Scientist: How does a binder grip a site made largely of small nonpolar side chains and backbone, bordered by charged residues? That is the problem posed by this DUF2288 domain-containing protein from Pseudomonadota.

The target sequence is: MADSPEQLRARLEAETGPISWSELERHFARGVVIHVARELDLVEVAARMVEDDKDTMTSWLDTGQVNPATDEQARDWQDRSARFRAVVAAPWVVVQEQ

The starting nanobody is: QVQLVESGGGLVQAGGSLRLSCAASGSISSFYGVGWYRQAPGKQRELVAVIFSNGITEYADSVEGRSTISSDNAKNTVYLQLSSLKPEDTAVYYCNAELLSVREGLQSEEYWGQGTQVTVSS

In silico complex, binder last:
């Protein structure tokens, strides 16, 4: 039985938590880290990814509100010992800086 | 505590097909991914295919176009359909399940089945 939208969001929220750059780094090296801008709701973005909402994801990618993490971002995060809220939407690790 | 049981292996002629099954004791939708690896005598264990919890799949080059991985969440089972089998596909096939959680600092936790033998005769 598939989750309802309400159940999916609740599950993702429960699986969201704090992560440091040192915990994230190996996943960045594997190419699976997705950055979410501060103005978006991290759990909502993860839910759209799980539900394969291509139109919404394309809109966020086009505006740069969601982006595959870049080398420049990773360097900045390392220099500042950044911390994140994170949630897994396999295969992606979805993060938002705190 | 998670148990994975493979089945469906056996002896098959070259050009034939098999469907492997991996039954899990828990919900497969809670894993990051469930996949199949194989190990031939004298070789390293290698990835064959993986299905992630969102349904995305990945295949090794050696079986791409000749294999399909799928899941049945209601039965907590992952299937690997192999076709156009070749003698070099002979191996023990292992099911693997991976957990990746934020609470555990994004550390991988893996579970392995005991394997099922596939033998392809010429």
């Amino acid at each position: 039985m598939a989750d309802s939208p309400e159940q999916l969001r609740a599950r993702l929220e429960a699986e969201t938590g704090p992560i440091s750059w040192s915990e994230l780094e190996r996943h960045f090296a594997r190419g699976v880290v997705i950055h979410v801008a501060r103005e978006l709701d991290l759990v909502e973005v993860a839910a759209r990814m799980v539900e394969d909402d291509k139109d919404t994801m394309t809109s966020w990618l086009d505006t740069g509100q969601v982006n595959p993490a870049t080398d420049e971002q990773a360097r900045d995060w390392q220099d500042r010992s950044a911390r994140f809220r994170a949630v897994v939407a396999a295969p992606w690790v979805v993060v938002q800086e705190q | 505590q998670v148990q994975l049981v493979e089945s469906g292996g056996g002896l098959v002629q070259a050009g034939g097909s098999l469907r492997l099954s991996c039954a899990a004791s828990g919900s497969i939708s809670s894993f990051y991914g469930v996949g199949w690896y194989r190990q031939a005598p004298g070789k390293q264990r290698e990835l064959v295919a993986v299905i992630f919890s969102n349904g995305i799949t990945e295949y090794a080059d050696s079986v791409e176009g000749r294999s399909t991985i799928s899941s049945d969440n209601a039965k907590n089972t992952v299937y690997l359909q192999l076709s156009s089998l070749k003698p070099e596909d002979t191996a023990v096939y292992y099911c693997n399940a991976e957990l990746l959680s934020v609470r555990e600092g994004l550390q991988s936790e893996e579970y392995w089945g005991q394997g099922t033998q596939v033998t392809v005769s010429s």

Colleague: Numbering is sequential along each chain, with no antibody scheme. The structures and binding effects, however plausible, are computed rather than measured. Each step is compared with the reference, the best design so far.

Scientist: Take N54M/L106I. In CDR2, N54 touches target A90 and hydrogen-bonds to its backbone. In CDR3, L106 rests against target I19, L24, H27 and V93, with a backbone hydrogen bond to H27. Would this pair disrupt binding?

Colleague: Yes, predicted binding is badly disrupted, and no reliable pose emerges. Methionine cannot replace the amide's hydrogen bond, and isoleucine branches closer to the backbone than leucine. Either could matter.

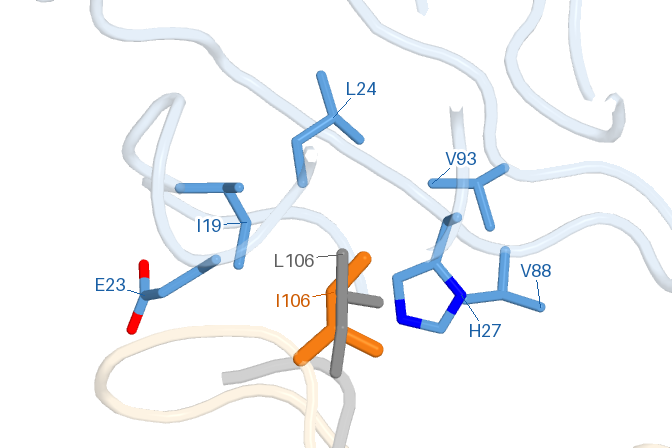
L106I overlaid on the reference pose near target I19, L24, H27 and V93, with the old side chain gray, the new one orange and target residues blue. Here and below, any dashes link polar atoms that lie close in one sampled model; the description keeps to bonds found in a majority of the models.

Scientist: Y32 in CDR1 contacts target V88, A90 and P91 and hydrogen-bonds to the P91 backbone, while S108 in CDR3 grazes target R26. Can Y32W/S108N be regarded as beneficial?

Colleague: No, it is predicted to be very detrimental. N108 still grazes R26, but W32 keeps only a contact with P91. Binder F52 loses P91, and N54 its hydrogen bond. The larger ring may crowd that part of the interface.

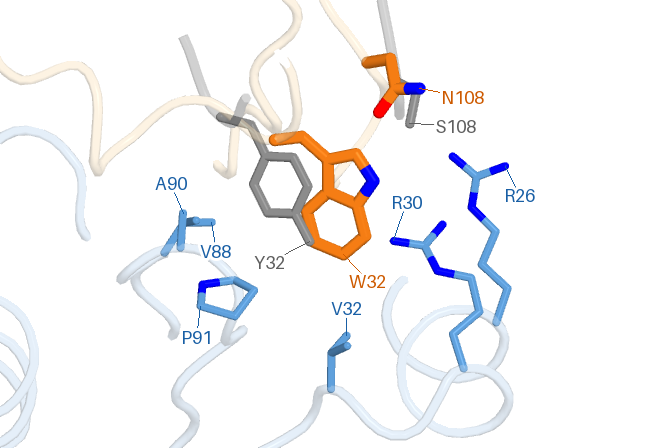
Y32W/S108N with target R26, V88, A90 and P91.

Scientist: F52 in CDR2 lies against target A90 and P91, and V102 in CDR3 against target G17, I19, A86 and V87. Is complex formation favoured or disfavoured by F52I/V102H?

Colleague: Strongly disfavoured in the prediction, with no dependable pose. Losing a ring beside proline could hurt, as could putting polar histidine into a compact nonpolar patch.

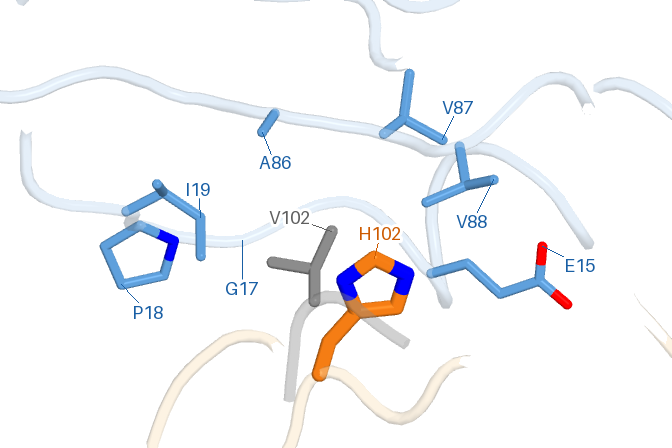
V102H overlaid on the reference pose near target G17, I19, A86 and V87.

Scientist: Y32P/V102I changes the tyrosine on target P91 and that same valine. Is this variant a weaker or stronger partner?

Colleague: Much weaker, the prediction suggests, and its placement is uncertain. Proline removes the ring and hydroxyl and constrains the loop, which may mask any effect of isoleucine's extra carbon.

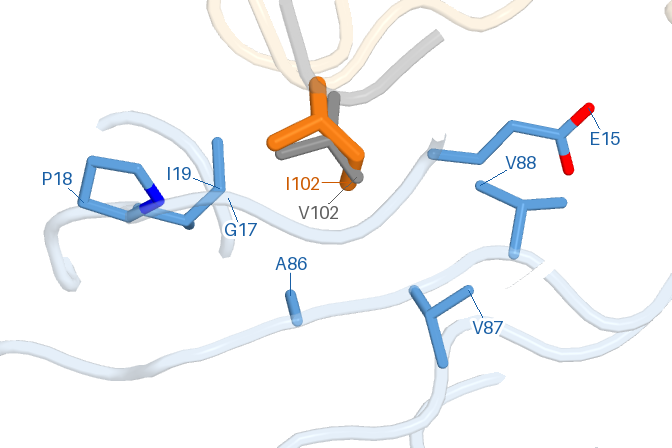
V102I with target G17, I19, A86 and V87.

Scientist: N54 bonds to target A90, and G105 in CDR3 brushes target I19 and E23. Does N54D/G105P leave binding unchanged?

Colleague: No, predicted binding falls sharply, without a convincing pose. Aspartate cannot donate a hydrogen bond to a backbone carbonyl, and proline may forbid a turn that glycine allows.

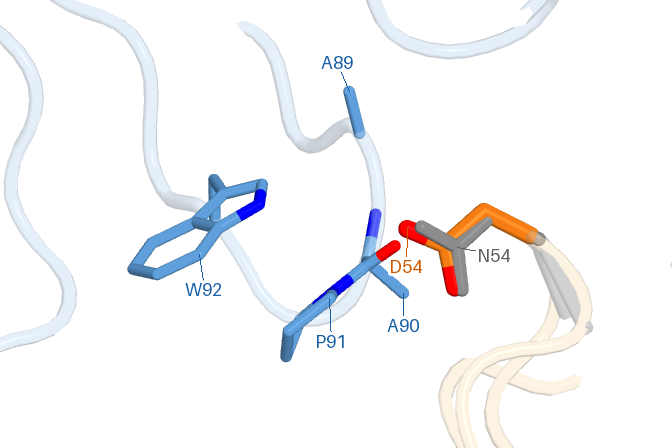
N54D overlaid on the reference pose near target A89, A90 and P91.

Scientist: I56 in CDR2 touches target P91, and L106 sits by target I19 and H27. How would binding shift with I56L/L106M?

Colleague: It is expected to weaken greatly. L56 makes no lasting contact. M106 keeps I19 and H27 but loses L24 and V93, instead touching target E23 and moving its backbone hydrogen bond there. Binder L100 gains target V88 and R103 gains target E15, but V102 loses G17 and V87. CDR3 seems to sit differently, so preserving hydrophobicity may not be enough.

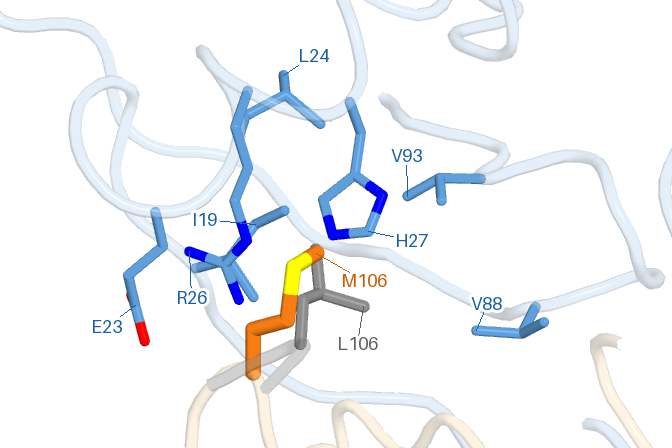
L106M with target I19, E23, L24, H27 and V93.

Scientist: Would F52W/L106S, replacing the ring on target P91 and the leucine by target I19, disrupt binding?

Colleague: Yes, severely in the model, which finds no trustworthy arrangement. Tryptophan may be too wide, and serine gives up most of leucine's nonpolar surface.

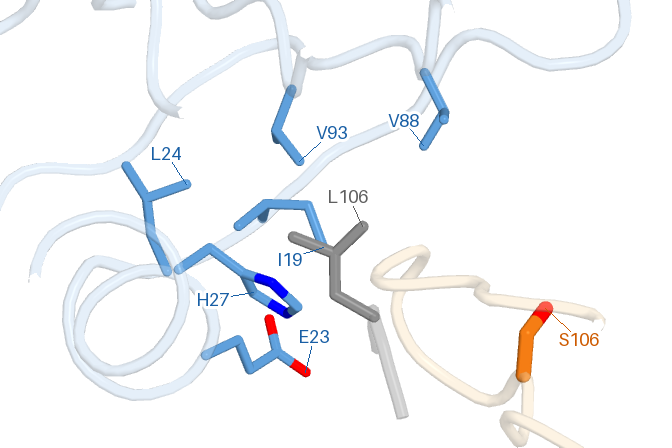
L106S overlaid on the reference pose near target I19, L24, H27 and V93.

Scientist: Neither G33 in CDR1 nor E58 in CDR2 holds a steady target contact. Can G33A/E58N be regarded as beneficial?

Colleague: No, the computed effect is strongly detrimental. The pose moves: A33 grazes target R30, N58 bonds to its backbone, and binder Y37 also bonds to R30. Binder F52 reaches target V32, and E98 forms a salt bridge with target R26. However, V102 loses I19 and V87, and L106 its bond to H27. The new polar contacts apparently cannot repay those losses.

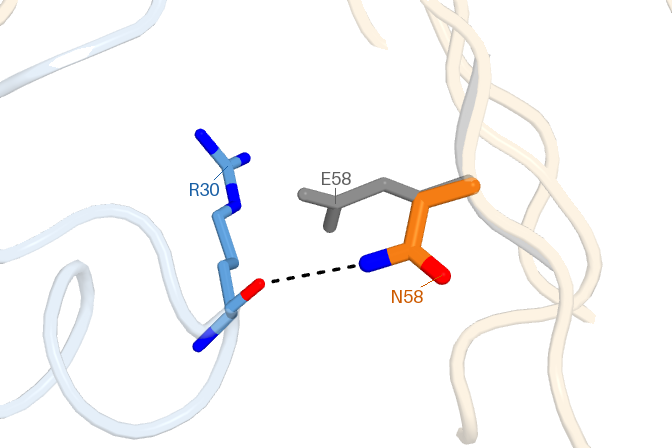
E58N with target R30, the old binder overlaid on the new pose.

Scientist: F52 covers target A90 and P91, while its neighbour S53 just reaches A90. Is complex formation favoured or disfavoured by F52Y/S53A?

Colleague: Neither; predicted binding is about the same, so the reference stays. Y52 keeps P91 but not A90, A53 still skims A90, and binder R103 gains a bond to the backbone of target A14. Retaining a six-membered ring probably preserves the fit against proline.

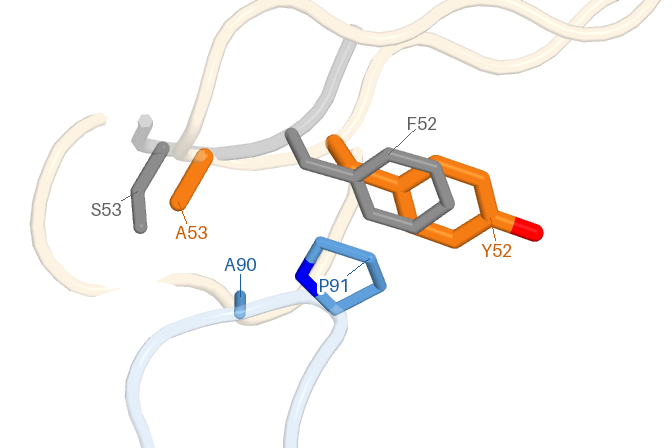
F52Y/S53A with target A90 and P91.

Scientist: I56 meets target P91, and G105 lies close to target I19 and E23. Is the I56D/G105A variant a weaker or stronger partner?

Colleague: Far weaker by prediction, with no credible pose. A charge suits proline's nonpolar ring poorly, and even a methyl at 105 might strain the loop.

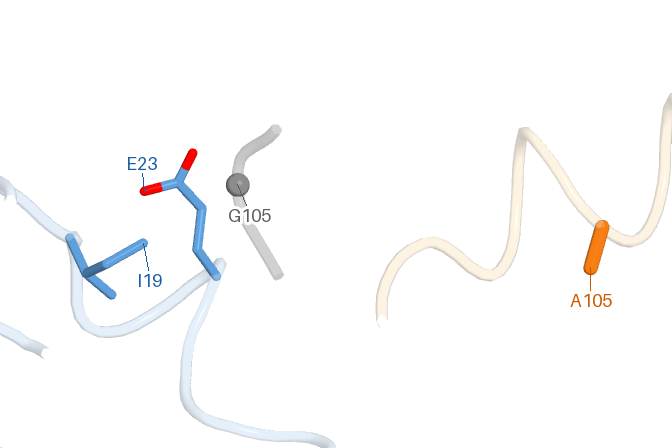
G105A overlaid on the reference pose near target I19 and E23.

Scientist: Does Y32G/L106F leave binding unchanged? It alters the residues bonded to target P91 and H27.

Colleague: No, modelled binding drops steeply and the pose is unresolved. Glycine removes all of tyrosine's side-chain contacts, while phenylalanine may not fit leucine's space.

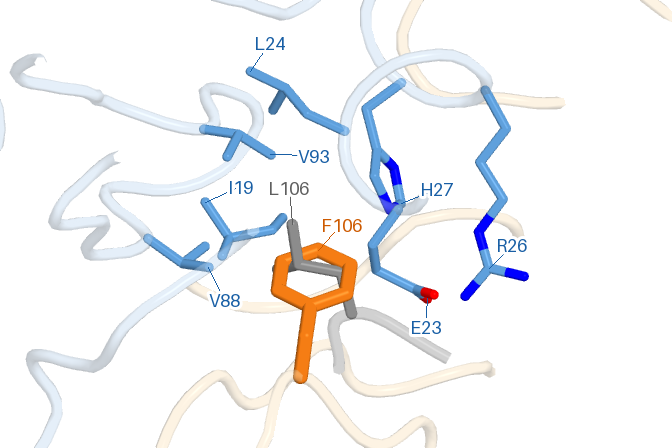
L106F with target I19, L24, H27 and V93.

Scientist: S53 skims target A90, and N54 bonds to its backbone. How would binding shift with S53V/N54F?

Colleague: It is predicted to strengthen, and this becomes the reference. V53 lightly touches target R11 and A90. F54 gives up the hydrogen bond but lies against target R11, V50, A89 and A90, and the backbone of binder S29 gains a bond to R11. The ring plausibly buries surface that asparagine cannot reach, though valine may contribute too.

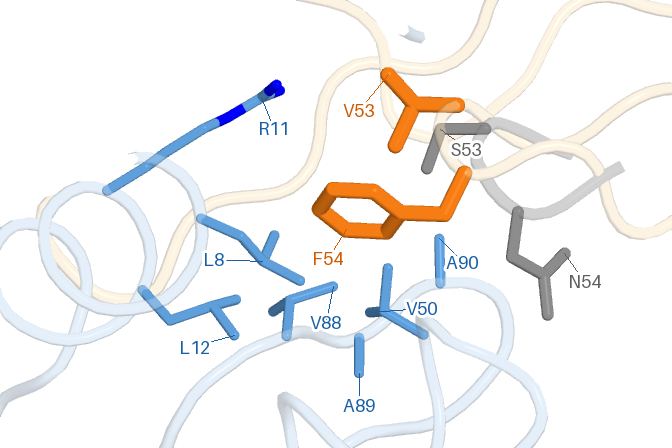
S53V/N54F with target R11, V50, A89 and A90.

Scientist: Now V53 grazes target R11 and A90, and L106 contacts target I19, H27 and V93. Would V53Y/L106V disrupt binding?

Colleague: Yes, the predicted loss is large, with no clear pose. Tyrosine may crowd CDR2, or valine may be too short to stand in for leucine.

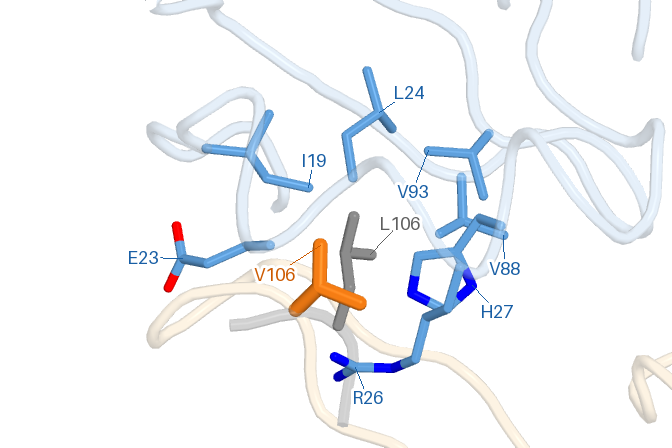
L106V with target I19, H27 and V93.

Scientist: Can F54M/G105L be regarded as beneficial? It replaces the ring by target R11 and V50 and the glycine by target E23.

Colleague: No, it is expected to be highly detrimental, and no pose is convincing. Methionine lacks a flat face, and leucine adds bulk where the loop may need glycine.

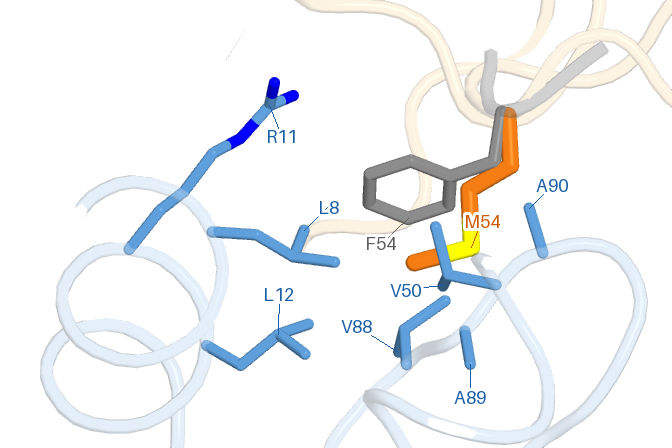
F54M overlaid on the reference pose near target R11, V50, A89 and A90.

Scientist: F52 still covers target A90 and P91, and V102 meets target G17, I19, A86 and V87. Is complex formation favoured or disfavoured by F52V/V102L?

Colleague: Heavily disfavoured in the model, with the placement in doubt. Both residues stay nonpolar, so shape is the likelier problem: too little at 52, too much at 102, or both.

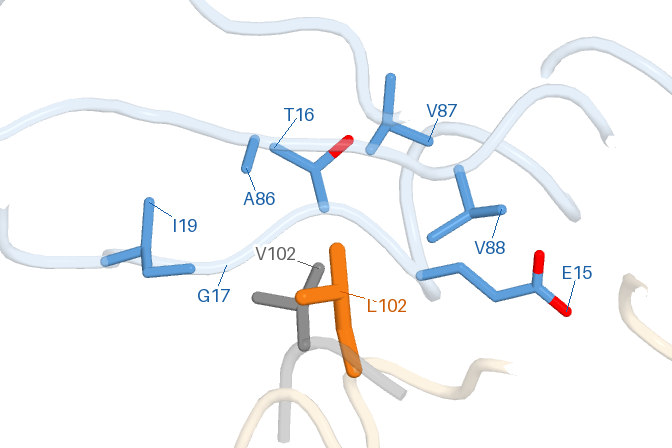
V102L with target G17, I19, A86 and V87.

Scientist: V102 and L106 both touch target I19. Is the V102I/L106S variant a weaker or stronger partner?

Colleague: Much weaker, computationally, and it lacks a reliable pose. Serine probably leaves a nonpolar patch uncovered, so isoleucine's own effect remains unknown.

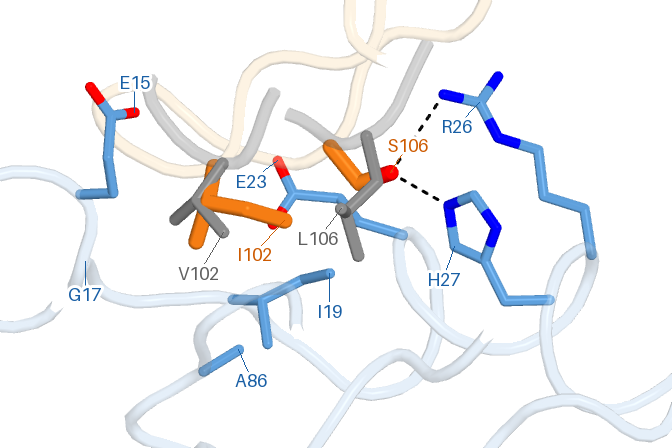
V102I/L106S with target G17, I19, H27 and A86.

Scientist: Y32 and F52 share target A90 and P91. Does Y32R/F52Y leave binding unchanged?

Colleague: No, predicted binding falls a long way, with no settled pose. F52Y is tolerated alongside S53A, so suspicion falls on arginine, which brings a flexible, charged chain to a nonpolar surface.

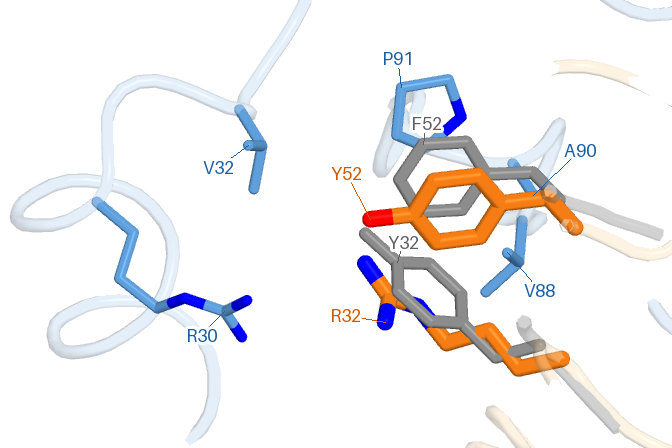
Y32R/F52Y with target V88, A90 and P91.

Scientist: F52 rests on target A90 and P91, and F54 on target R11, V50, A89 and A90. How would binding shift with F52Y/F54Y?

Colleague: It is expected to strengthen, making this the reference. Y52 keeps both contacts, and Y54 keeps all but A90. The hydroxyls may suit partly exposed positions, but no new hydrogen bond appears, and the contacts do not explain the gain.

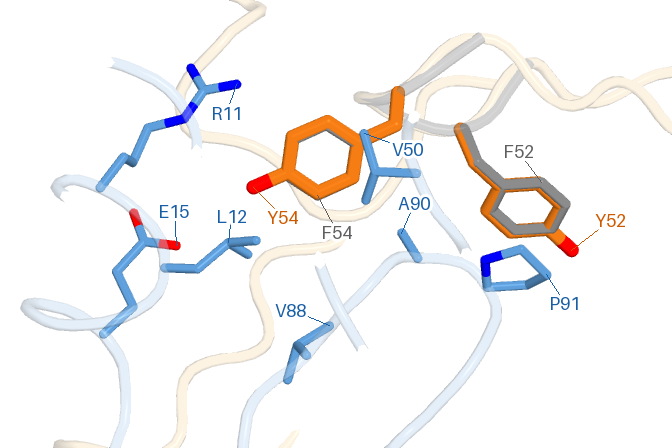
F52Y/F54Y with target R11, V50, A90 and P91.

Scientist: Y52 sits on target A90 and P91, whereas G55 in CDR2 has no stable contact. Would Y52S/G55R disrupt binding?

Colleague: Yes, predicted binding is greatly disrupted. Neither new residue holds the target, and the pose moves. Binder Y54 leaves R11 and V50 for P91, Y32 loses V88, and the L106 backbone bonds to target R26. The ring at 52 may help position its neighbours, though losing glycine could also reshape CDR2.

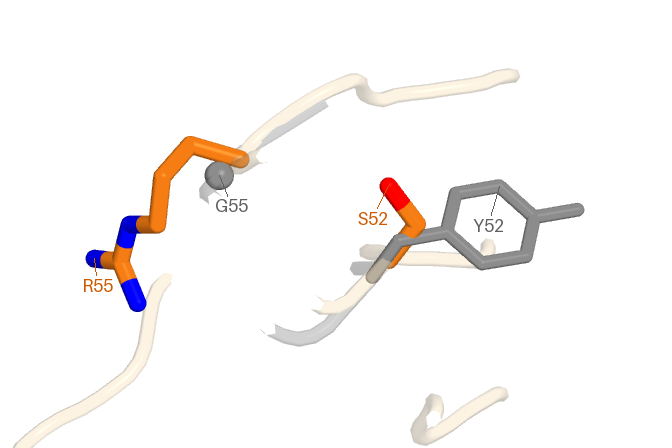
Y52S/G55R, with the old binder overlaid on the new pose and no target residue close enough to draw.

Scientist: Which design comes out best overall?

Colleague: The one carrying F52Y/S53V/N54Y relative to the start. Its predicted binding is far better, and its modelled interface is confident.

Its sequence is: QVQLVESGGGLVQAGGSLRLSCAASGSISSFYGVGWYRQAPGKQRELVAVIYVYGITEYADSVEGRSTISSDNAKNTVYLQLSSLKPEDTAVYYCNAELLSVREGLQSEEYWGQGTQVTVSS

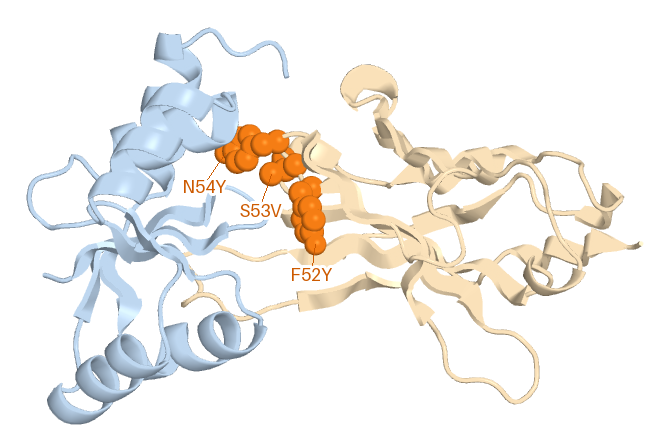
The final complex, with the target pale blue, the binder pale orange and side chains that differ from the start as orange spheres.

Scientist: So what does this target want from a binder?

Colleague: The predictions favour six-membered aromatic rings around the target's V88 to P91 stretch. Binder Y32 packs there and bonds to the P91 backbone, tyrosine or phenylalanine at 52 covers A90 and P91, and a ring at 54 reaches target R11, V50 and A89. Binder I56 adds a nonpolar contact with P91.

In CDR3 they favour keeping the aliphatic shapes: V102 against target G17, I19, A86 and V87, L100 against H27, and L106 against I19, H27 and V93, with its backbone bond to H27. Glycine is the safest choice at 105.

They argue against losing or enlarging the ring systems at 32 and 52, placing charges against A90 and P91, reshaping 102 or 106, and trading CDR3 packing for peripheral polar bonds. Because the substitutions come in pairs, these preferences remain inferences about individual positions.